Sequence changes in a nanobody against an HD/PDEase domain-containing protein

The target was an HD/PDEase domain-containing protein from Coprococcus, and the binder was a nanobody.

Target sequence: MADMTLGKGVDDMVGPDVQVSERIQQAMDMAKAFHEGQMRRGNGGMKPYYDEHILGVYNILREECGITDEDILITALLHDTVEDTECTLDDIESAFGADIREQVRLLTRIQGEPFSVYARRLFSQGSYQTVIVKLADRLHNLRTIVYMPDVRWIQKKIKQSYTDILNPLPEAMRRIDGRYNEQIYMLADKIEEQILEVQRALNLKHS

Starting nanobody, numbered sequentially along the chain: EVQLVESGGGVVQPGGSLRLSCVASRIIFSQRSFAWYRQTPGNQRDWLATIYKSGRTVYADSVKGRFTVSRDNAKNTVYLQMNSLRPEDTALYYCRDLRGGYWGQGTLVTVSS

Here is the predicted structure of the unmutated complex.
């Protein structure tokens, strides 16, 4: 088993008592390595991007949705590597195969592309794996959005969540394999609940 | 599978310099990105620097200006030039292949008077 730690420490990408497969550990290691040096605003200030966002999305899928499907979990771990790092789709395919490469490709917004165009491509072409990862990604972003200082930007992301993610979701669900429909509905509900929490927090902050 | 061998560690005085090497095999080296890490006893590995396949580099704040990562594709080798060394730089140094997650055995650097 390949282990990033040569000392006596616990792997900081996984909790003390959690064991993951070699495939998932490989994806965690790859995502962490490519995201090194990247920071993201979180509770209490700036946090390493991998720890704050990448693991955040992974934990929503694994802990809240109960997902054990490794291809979904690996896709979640790698979903920002091509968008935010010099990791390439060829790197993804070499390590994890063409199917995961395609899911990551669909989750990758092209630089300068309007979000609506990106979302339309994702929801028209994505598998259940792509869709569920995007929903978990959006939920995590909405849970951490209150740490952003720009209220106009937050309101834009709320509108985007309805228009480009929740509204097209029913049509996408008619097209894709339904094996995770329950989890997809749960994530959509959590996104709506979180939007209400964000709006409530904004009203208190600015009333 | 990727094999990585670090070398060049040793004992140096504060303010001194060392150059570490990491020779990689069983890969197409020019298509891979690499990073250097270090580890002190009882602690997690700390990221120091990344060199991408493009040649672009990124550094941790703790070493910026003192350490330089470079690569020689003809020799399948990544280097870490360490200048202005401090006792705090005493550690086991590792290189890592970003795609495959492979690590070398490490090379020990001791900075002491």
């Amino acid at each position: 088993m390949a282990d990033m730690t040569l000392g006596k420490g616990v792997d900081d990408m996984v909790g003390p008592d959690v064991q993951v497969s070699e495939r998932i550990q490989q994806a965690m290691d790859m995502a962490k390595a490519f995201h090194e040096g990247q920071m993201r605003r979180g509770n209490g200030g700036m946090k390493p991007y991998y720890d704050e966002h990448i693991l955040g999305v992974y934990n929503i899928l694994r802990e809240e949705c109960g997902i054990t499907d490794e291809d979904i979990l690996i896709t979640a771990l790698l979903h920002d590597t091509v968008e935010d790092t010099e990791c390439t789709l060829d790197d993804i395919e070499s390590a994890f195969g063409a199917d995961i490469r395609e899911q990551v490709r669909l989750l990758t917004r092209i630089q300068g592309e309007p979000f609506s165009v990106y979302a339309r491509r994702l929801f028209s072409q994505g598998s259940y794996q792509t869709v569920i990862v995007k929903l978990a990604d959006r939920l995590h972003n909405l849970r951490t959005i209150v740490y952003m200082p720009d209220v106009r930007w937050i309101q834009k992301k709320i509108k985007q969540s309805y228009t480009d993610i929740l509204n097209p979701l029913p049509e996408a669900m008619r097209r894709i394999d339904g094996r995770y429909n329950e989890q997809i509905y749960m994530l959509a509900d959590k996104i709506e609940e979180q939007i209400l929490e964000v709006q409530r927090a904004l009203n208190l902050k600015h009333s | 599978e990727v094999q990585l061998v670090e070398s060049g560690g040793g004992v140096v005085q504060p303010g001194g310099s060392l150059r570490l090497s990491c020779v990689a095999s069983r890969i197409i080296f020019s298509q891979r990105s690499f990073a250097w890490y270090r580890q002190t006893p009882g602690n997690q590995r700390d990221w120091l620097a990344t060199i991408y396949k493009s040649g672009r580099t990124v550094y941790a704040d703790s070493v910026k200006g003192r350490f330089t990562v470079s690569r020689d594709n003809a020799k399948n080798t990544v280097y870490l030039q360490m200048n202005s060394l401090r006792p705090e730089d005493t550690a086991l140094y590792y290189c890592r292949d970003l795609r495959g997650g492979y690590w070398g055995q490490g090379t020990l650097v001791t900075v002491s008077s």

Whether each change helped or hurt binding was judged by computation, as were the structures, and none of it has been tested by experiment.

The first mutant carried R99L, in CDR3. In the starting design, R99 made a salt bridge with the target's D91, packed against D91 and S94, and hydrogen-bonded to S94. Leucine could keep neither the charge nor the hydrogen bond. Even so, the mutation was predicted to strengthen binding, by a plain margin, and R99L became the baseline. L99 now packed on the target's M30 and D91, and the binder's R56 gained packing against E86. The likely reason is that greasy contact with M30 repaid the lost polar contacts, while K53 of the binder still offered D91 a positive partner.

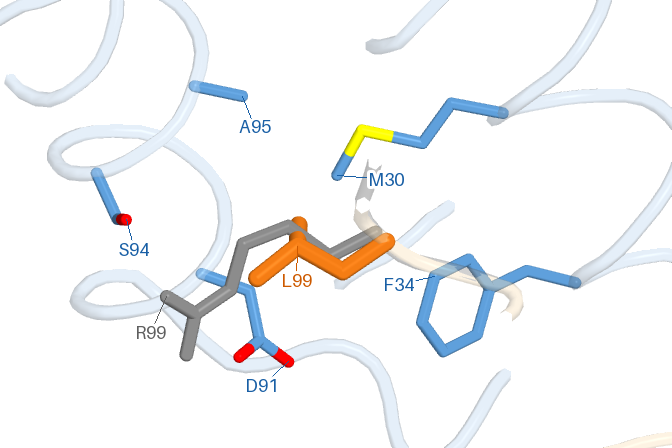
R99L in close-up, with the old side chain in gray, the new one in orange and the target's M30, F34, D91, S94 and A95 in blue. Dashes in these pictures mark polar contacts in a single prediction; some don't hold up in repeat predictions, and the text doesn't count them.

The next mutant joined S54V in CDR2 to L98Y in CDR3. In the baseline, S54 hydrogen-bonded to the target's E86, and L98 packed on A33 and F34. The pair was predicted to be badly damaging, and the model found no binding arrangement it could trust, so there were no new contacts to read. Valine cannot hydrogen-bond through its side chain, and tyrosine is bulkier and more polar than leucine. Either could have contributed, and the pair does not say which. The baseline stayed as it was.

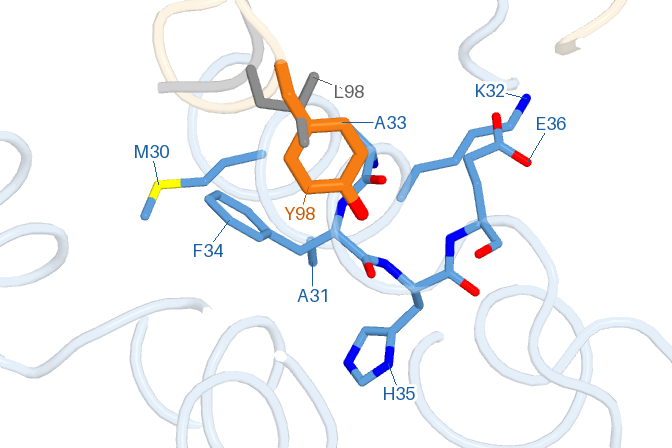
L98Y laid onto the baseline's pose, near the target's M30, A33, F34 and E36.

L98Y came up again, this time with R56K in CDR2. R56 both packed on the target's E86 and formed a salt bridge with it, while L98 sat against A33 and F34. Lysine keeps the positive charge, so R56K looks conservative on paper. The double mutant nonetheless came out far behind the baseline in the prediction, again without a dependable pose. Since the charge at 56 was preserved, the larger, more polar tyrosine at 98 is a reasonable suspect, but the two mutations were never separated.

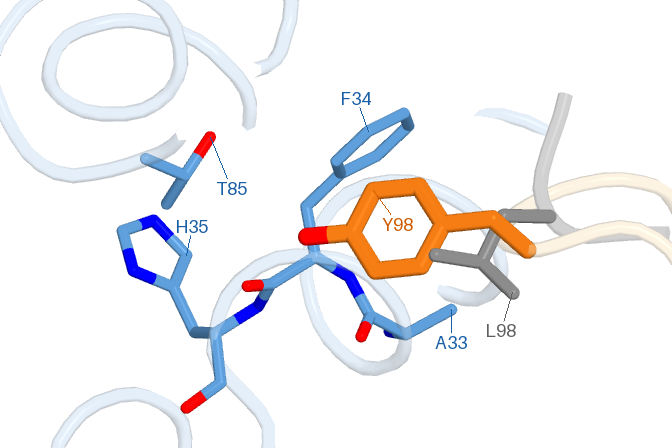
L98Y laid onto the baseline's pose, with the target's A33, F34, H35 and T85.

Another mutant combined R56T with L99F. R56 was the partner of the target's E86, and L99 was the leucine packed on M30 and D91. Threonine is shorter and uncharged; phenylalanine stays hydrophobic but is larger. Together they were predicted to weaken binding severely, and no reliable complex emerged. Loss of the positive charge facing E86 probably mattered, though a poor fit of the bigger ring at 99 cannot be excluded.

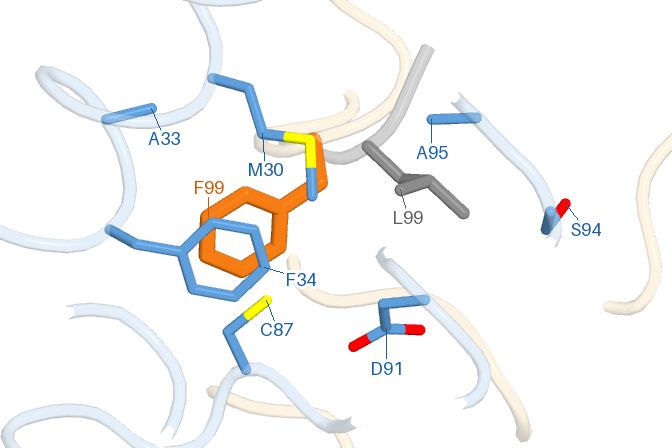
L99F laid onto the baseline's pose, with the target's M30, F34, D91 and S94 among the residues drawn.

Y52E and G101A were then tried together. Y52, in CDR2, packed on the target's F34 and E86, and its side chain hydrogen-bonded to the backbone of F34. G101, in CDR3, had no steady contact with the target. The mutant was predicted to destabilize the complex by a large margin, with no confident placement of either new residue. Glutamate removes the aromatic ring and brings a negative charge towards E86, which would be expected to repel it. That makes Y52E the easier half to explain, but G101A was not tested alone.

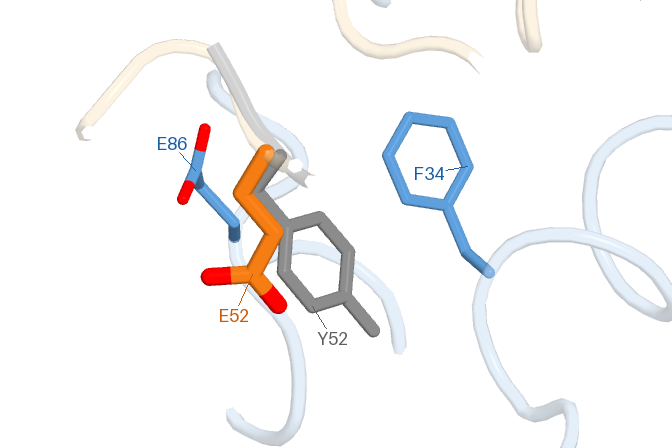
Y52E in close-up, with the target's F34 and E86.

The mutant S54R/R56L changed two CDR2 neighbors that both met the target's E86, S54 through a hydrogen bond and R56 through packing and a salt bridge. In effect, it moved the positive charge from position 56 to position 54. The prediction was a large loss, and the modelled interface could not be resolved. A charge of the right sign near E86 was evidently not enough; arginine is much larger than serine, and may not have fitted where S54 had been.

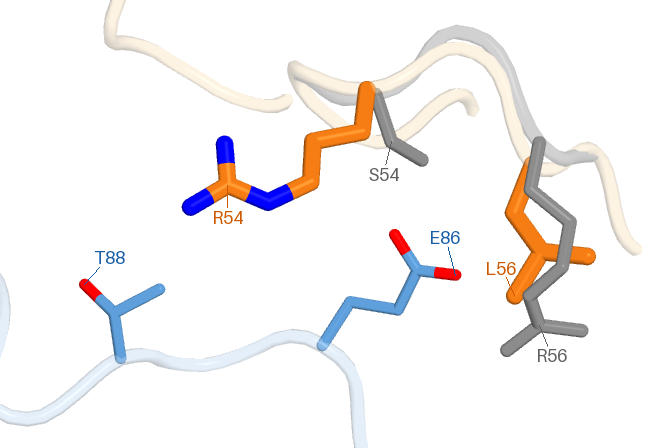
S54R and R56L laid onto the baseline's pose, with the target's E86 and T88.

Y52R/R96L paired a CDR2 mutation with one in CDR3. Y52 held the target's F34 and E86 as before, whereas R96 made only marginal contact with D29 and A33. Arginine at 52 could in principle attract E86. The pair was still predicted to be strongly damaging, with no trustworthy pose. One plausible reading is that a positive charge did not replace the aromatic surface Y52 had offered F34, though losing the charge at 96 may have added to the harm.

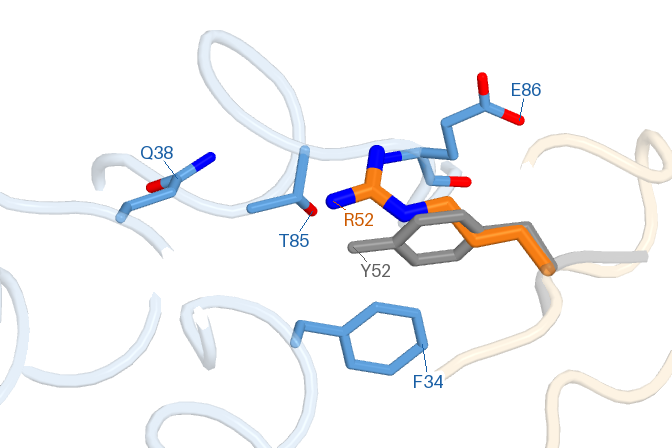
Y52R laid onto the baseline's pose, with the target's F34, Q38, T85 and E86.

K53W and S54N altered adjacent CDR2 residues. K53 was busy: it hydrogen-bonded to and packed on the target's T88 and made a salt bridge with D91. S54 again held E86 by a hydrogen bond. Tryptophan is large and neutral, while asparagine is polar but bigger than serine. Predicted binding fell sharply, and the complex was left undefined. Losing the positive charge opposite D91 is the simplest explanation, with the share owed to S54N unknown.

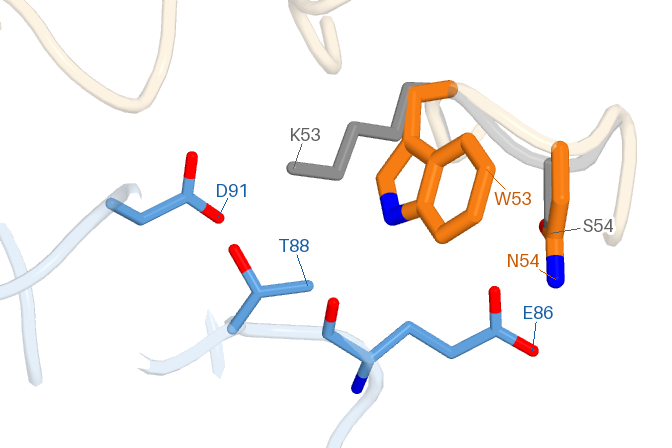
K53W and S54N laid onto the baseline's pose, with the target's E86, T88 and D91.

In the following mutant, S33A in CDR1 accompanied L99F. S33 only grazed the target's F34, and L99 packed on M30 and D91. S33A is a small change at a residue with little contact. The combination nevertheless came out far behind, and no settled pose was found. This was the second poor result for a pair containing L99F, which hints that phenylalanine was too large there, but each time it had a companion.

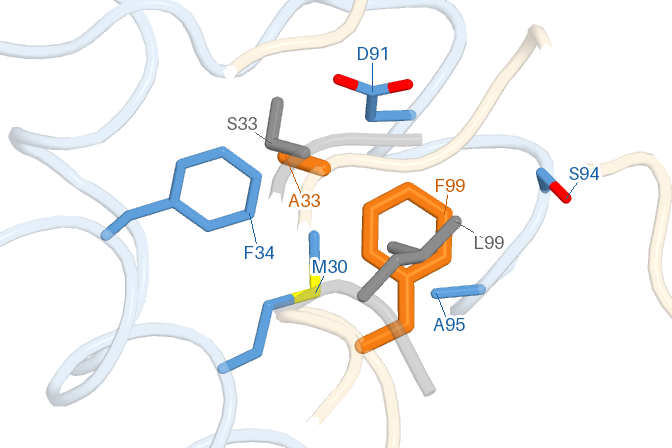
L99F and S33A in close-up, with the target's M30, F34, D91, S94 and A95.

R56T returned, now beside L98R. R56 was paired with the target's E86, and L98 lay against A33 and F34. Here one mutation removed a positive charge and the other placed one on a hydrophobic contact. The computed effect was a large loss of binding, with nothing reliable to say about the new contacts. Both changes run against the local chemistry: E86 lost its charged partner, and a charged side chain is a poor substitute for leucine beside A33 and F34.

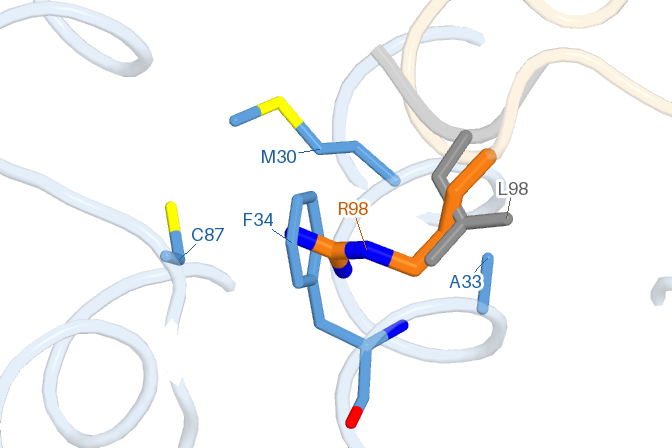
L98R laid onto the baseline's pose, with the target's M30, A33, F34 and C87.

Y52R/K53S took on two neighboring CDR2 contacts at once: Y52 with the target's F34 and E86, and K53 with T88 and D91. Serine is small and neutral, so it could no longer pair with D91. The mutant was predicted to weaken binding drastically, and its pose was not dependable. The loss of aromatic packing and the loss of the lysine's charge both fit the result, and the data do not divide the blame.

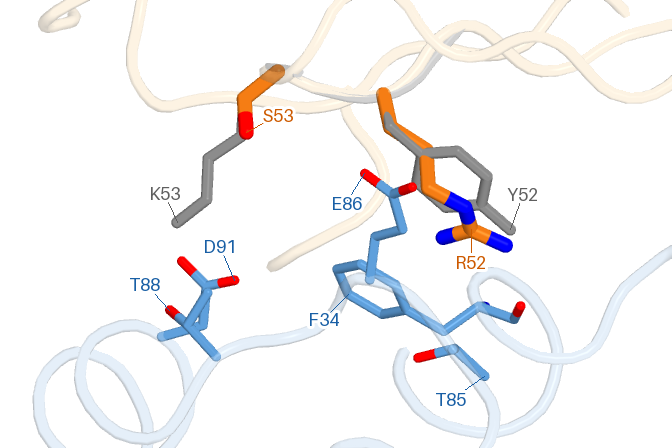
Y52R and K53S laid onto the baseline's pose, with the target's F34, T85, E86, T88 and D91.

S54E stood alone, so its effect could be read directly. S54 hydrogen-bonded to the target's E86, and the mutation put a longer, negatively charged side chain in its place. It was predicted to be highly damaging by itself, and the model lost confidence in the complex. Two negative charges facing each other would be expected to repel, which is probably the main problem.

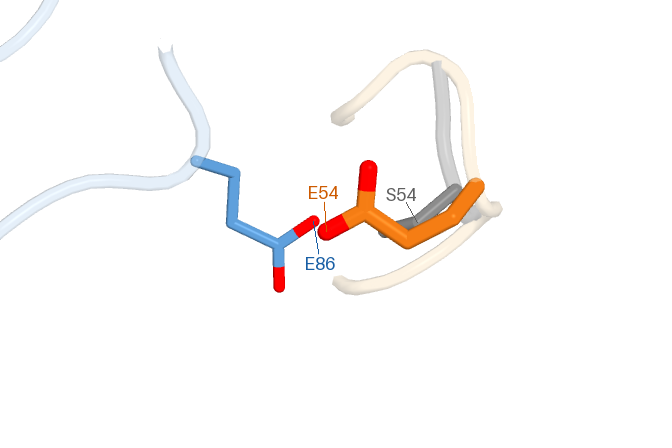
S54E laid onto the baseline's pose, with the target's E86.

K53D was also a single mutation. K53 made a salt bridge with the target's D91, as well as a hydrogen bond and packing with T88. Aspartate reverses the charge. The prediction was again a large loss, with no confident arrangement. An attraction to D91 had most likely become a repulsion, and this time no second mutation clouded the reading.

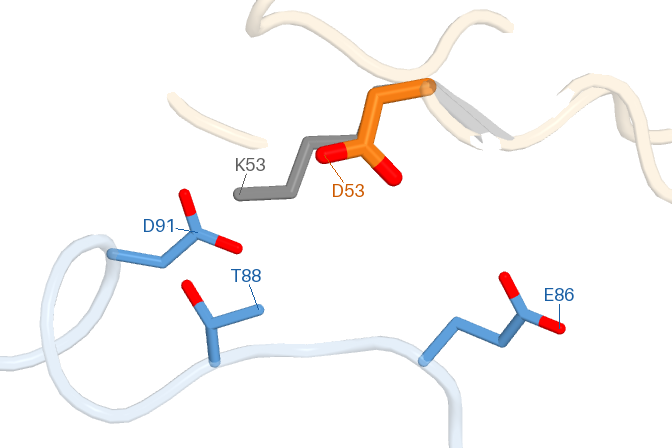
K53D laid onto the baseline's pose, with the target's E86, T88 and D91.

R56S tested position 56 on its own. R56 packed on the target's E86 and carried a salt bridge to it; serine is short and neutral. This mutant was predicted to weaken binding, plainly but less severely than the mutants just before it. The binder settled in a different pose, where S56 packed on the target's L196 instead. Without the charge pairing to E86, the original arrangement was probably less favorable.

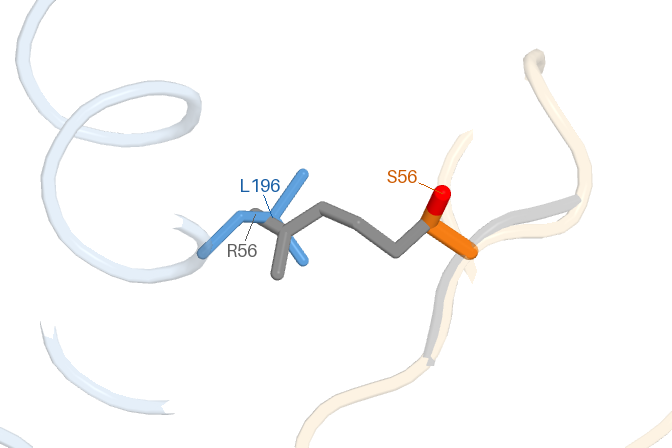
R56S in its new pose, with the old binder laid over it and the target's L196 drawn.

Q31E in CDR1 came together with R96K in CDR3. Q31 lay at the edge of contact with the target's D91, and R96 did the same with D29 and A33. The first mutation adds a negative charge near an aspartate; the second keeps a positive one. The pair was predicted to be advantageous, by a plain margin, and R99L/Q31E/R96K became the new baseline. E31 and K96 touched the target as lightly as their predecessors had. The pose shifted, however, and L99 gained packing on F34 and a hydrogen bond from its backbone to Q26. The direct contacts of the mutated residues do not explain the gain, nor can it be assigned to either one.

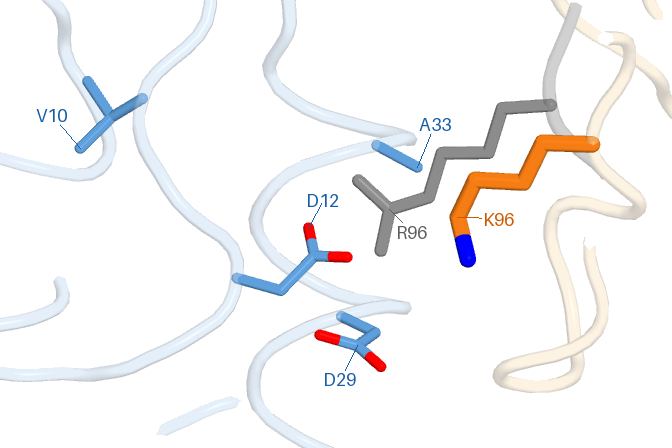
R96K in close-up, with the target's V10, D12, D29 and A33.

Against this new baseline came Y59W/L98W. Y59, in CDR2, made slight contact with the target's L6, while L98 packed on A33 and F34. Both mutations brought in a large aromatic ring. The complex was predicted to be strongly destabilized, with no pose worth interpreting. Tryptophan is hydrophobic, so greasiness alone did not suffice; its size at 98 may have been the trouble, though Y59W could have contributed.

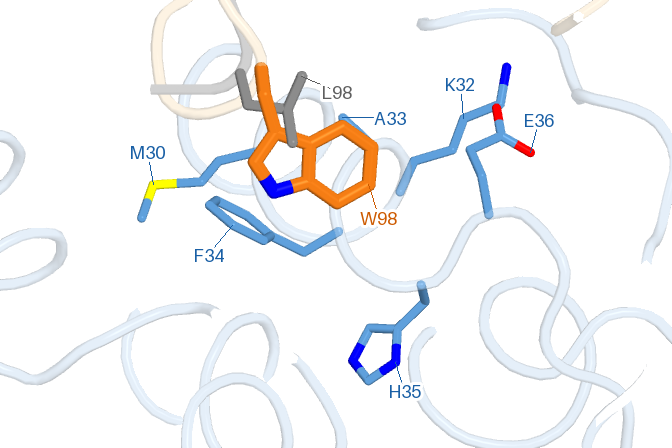
L98W laid onto the baseline's pose, with the target's M30, A33, F34 and E36 among the residues drawn.

R56L then appeared as a single mutation. R56 still packed on the target's E86 and bridged to it by charge, and leucine offered bulk without charge. It came out behind the baseline, a plain predicted loss rather than a large one. L56 packed on F34 and E86, but in a different pose. Hydrophobic contact apparently did not make up for the missing salt bridge.

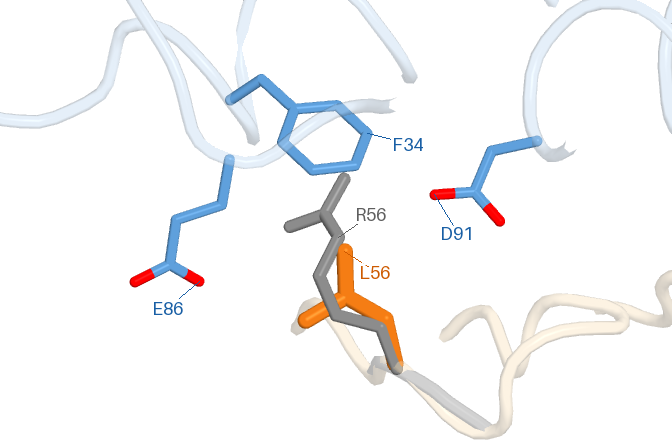
R56L in its new pose, with the old binder laid over it and the target's F34, E86 and D91.

The baseline therefore remained the starting nanobody with R99L, Q31E and R96K, and it is the best design of the run, predicted to bind far better than the start.

Final nanobody: EVQLVESGGGVVQPGGSLRLSCVASRIIFSERSFAWYRQTPGNQRDWLATIYKSGRTVYADSVKGRFTVSRDNAKNTVYLQMNSLRPEDTALYYCKDLLGGYWGQGTLVTVSS

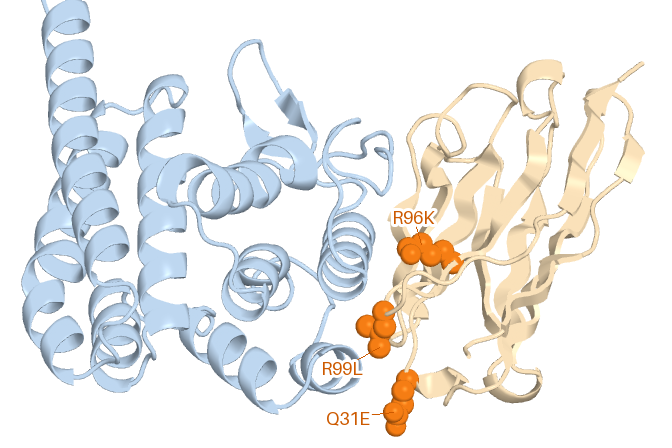
The whole final complex, with the target in pale blue, the binder in pale orange and the side chains that differ from the start as orange spheres.

For this target, the predictions favor a binder that meets two kinds of surface, one acidic and one greasy. On the acidic side, they favor a positive charge at 53 for D91, where aspartate alone was badly damaging, and arginine at 56 for E86, where serine and leucine alone each cost binding. Lysine at 56 remains unresolved, because it was tried only alongside L98Y. Position 54 is best kept as a small, polar serine facing E86: glutamate failed there by itself, while valine, arginine and asparagine failed only in company.

On the greasy side, the predictions favor leucine at 98 against A33 and F34, and leucine at 99 against M30, F34 and D91. Tyrosine, tryptophan and arginine at 98, and phenylalanine at 99, all sat in poor mutants, but always with a second mutation, so the case against them is suggestive rather than proven. The same caution applies to Y52, whose aromatic ring covers F34 and E86 and whose replacements by glutamate and arginine were never tested alone. Q31E and R96K are best kept as a pair, since their separate effects are unknown. Above all, the predictions advise against placing negative charge opposite E86 or D91, and against assuming that every salt bridge is worth keeping: at 99, leucine was predicted to be better than arginine.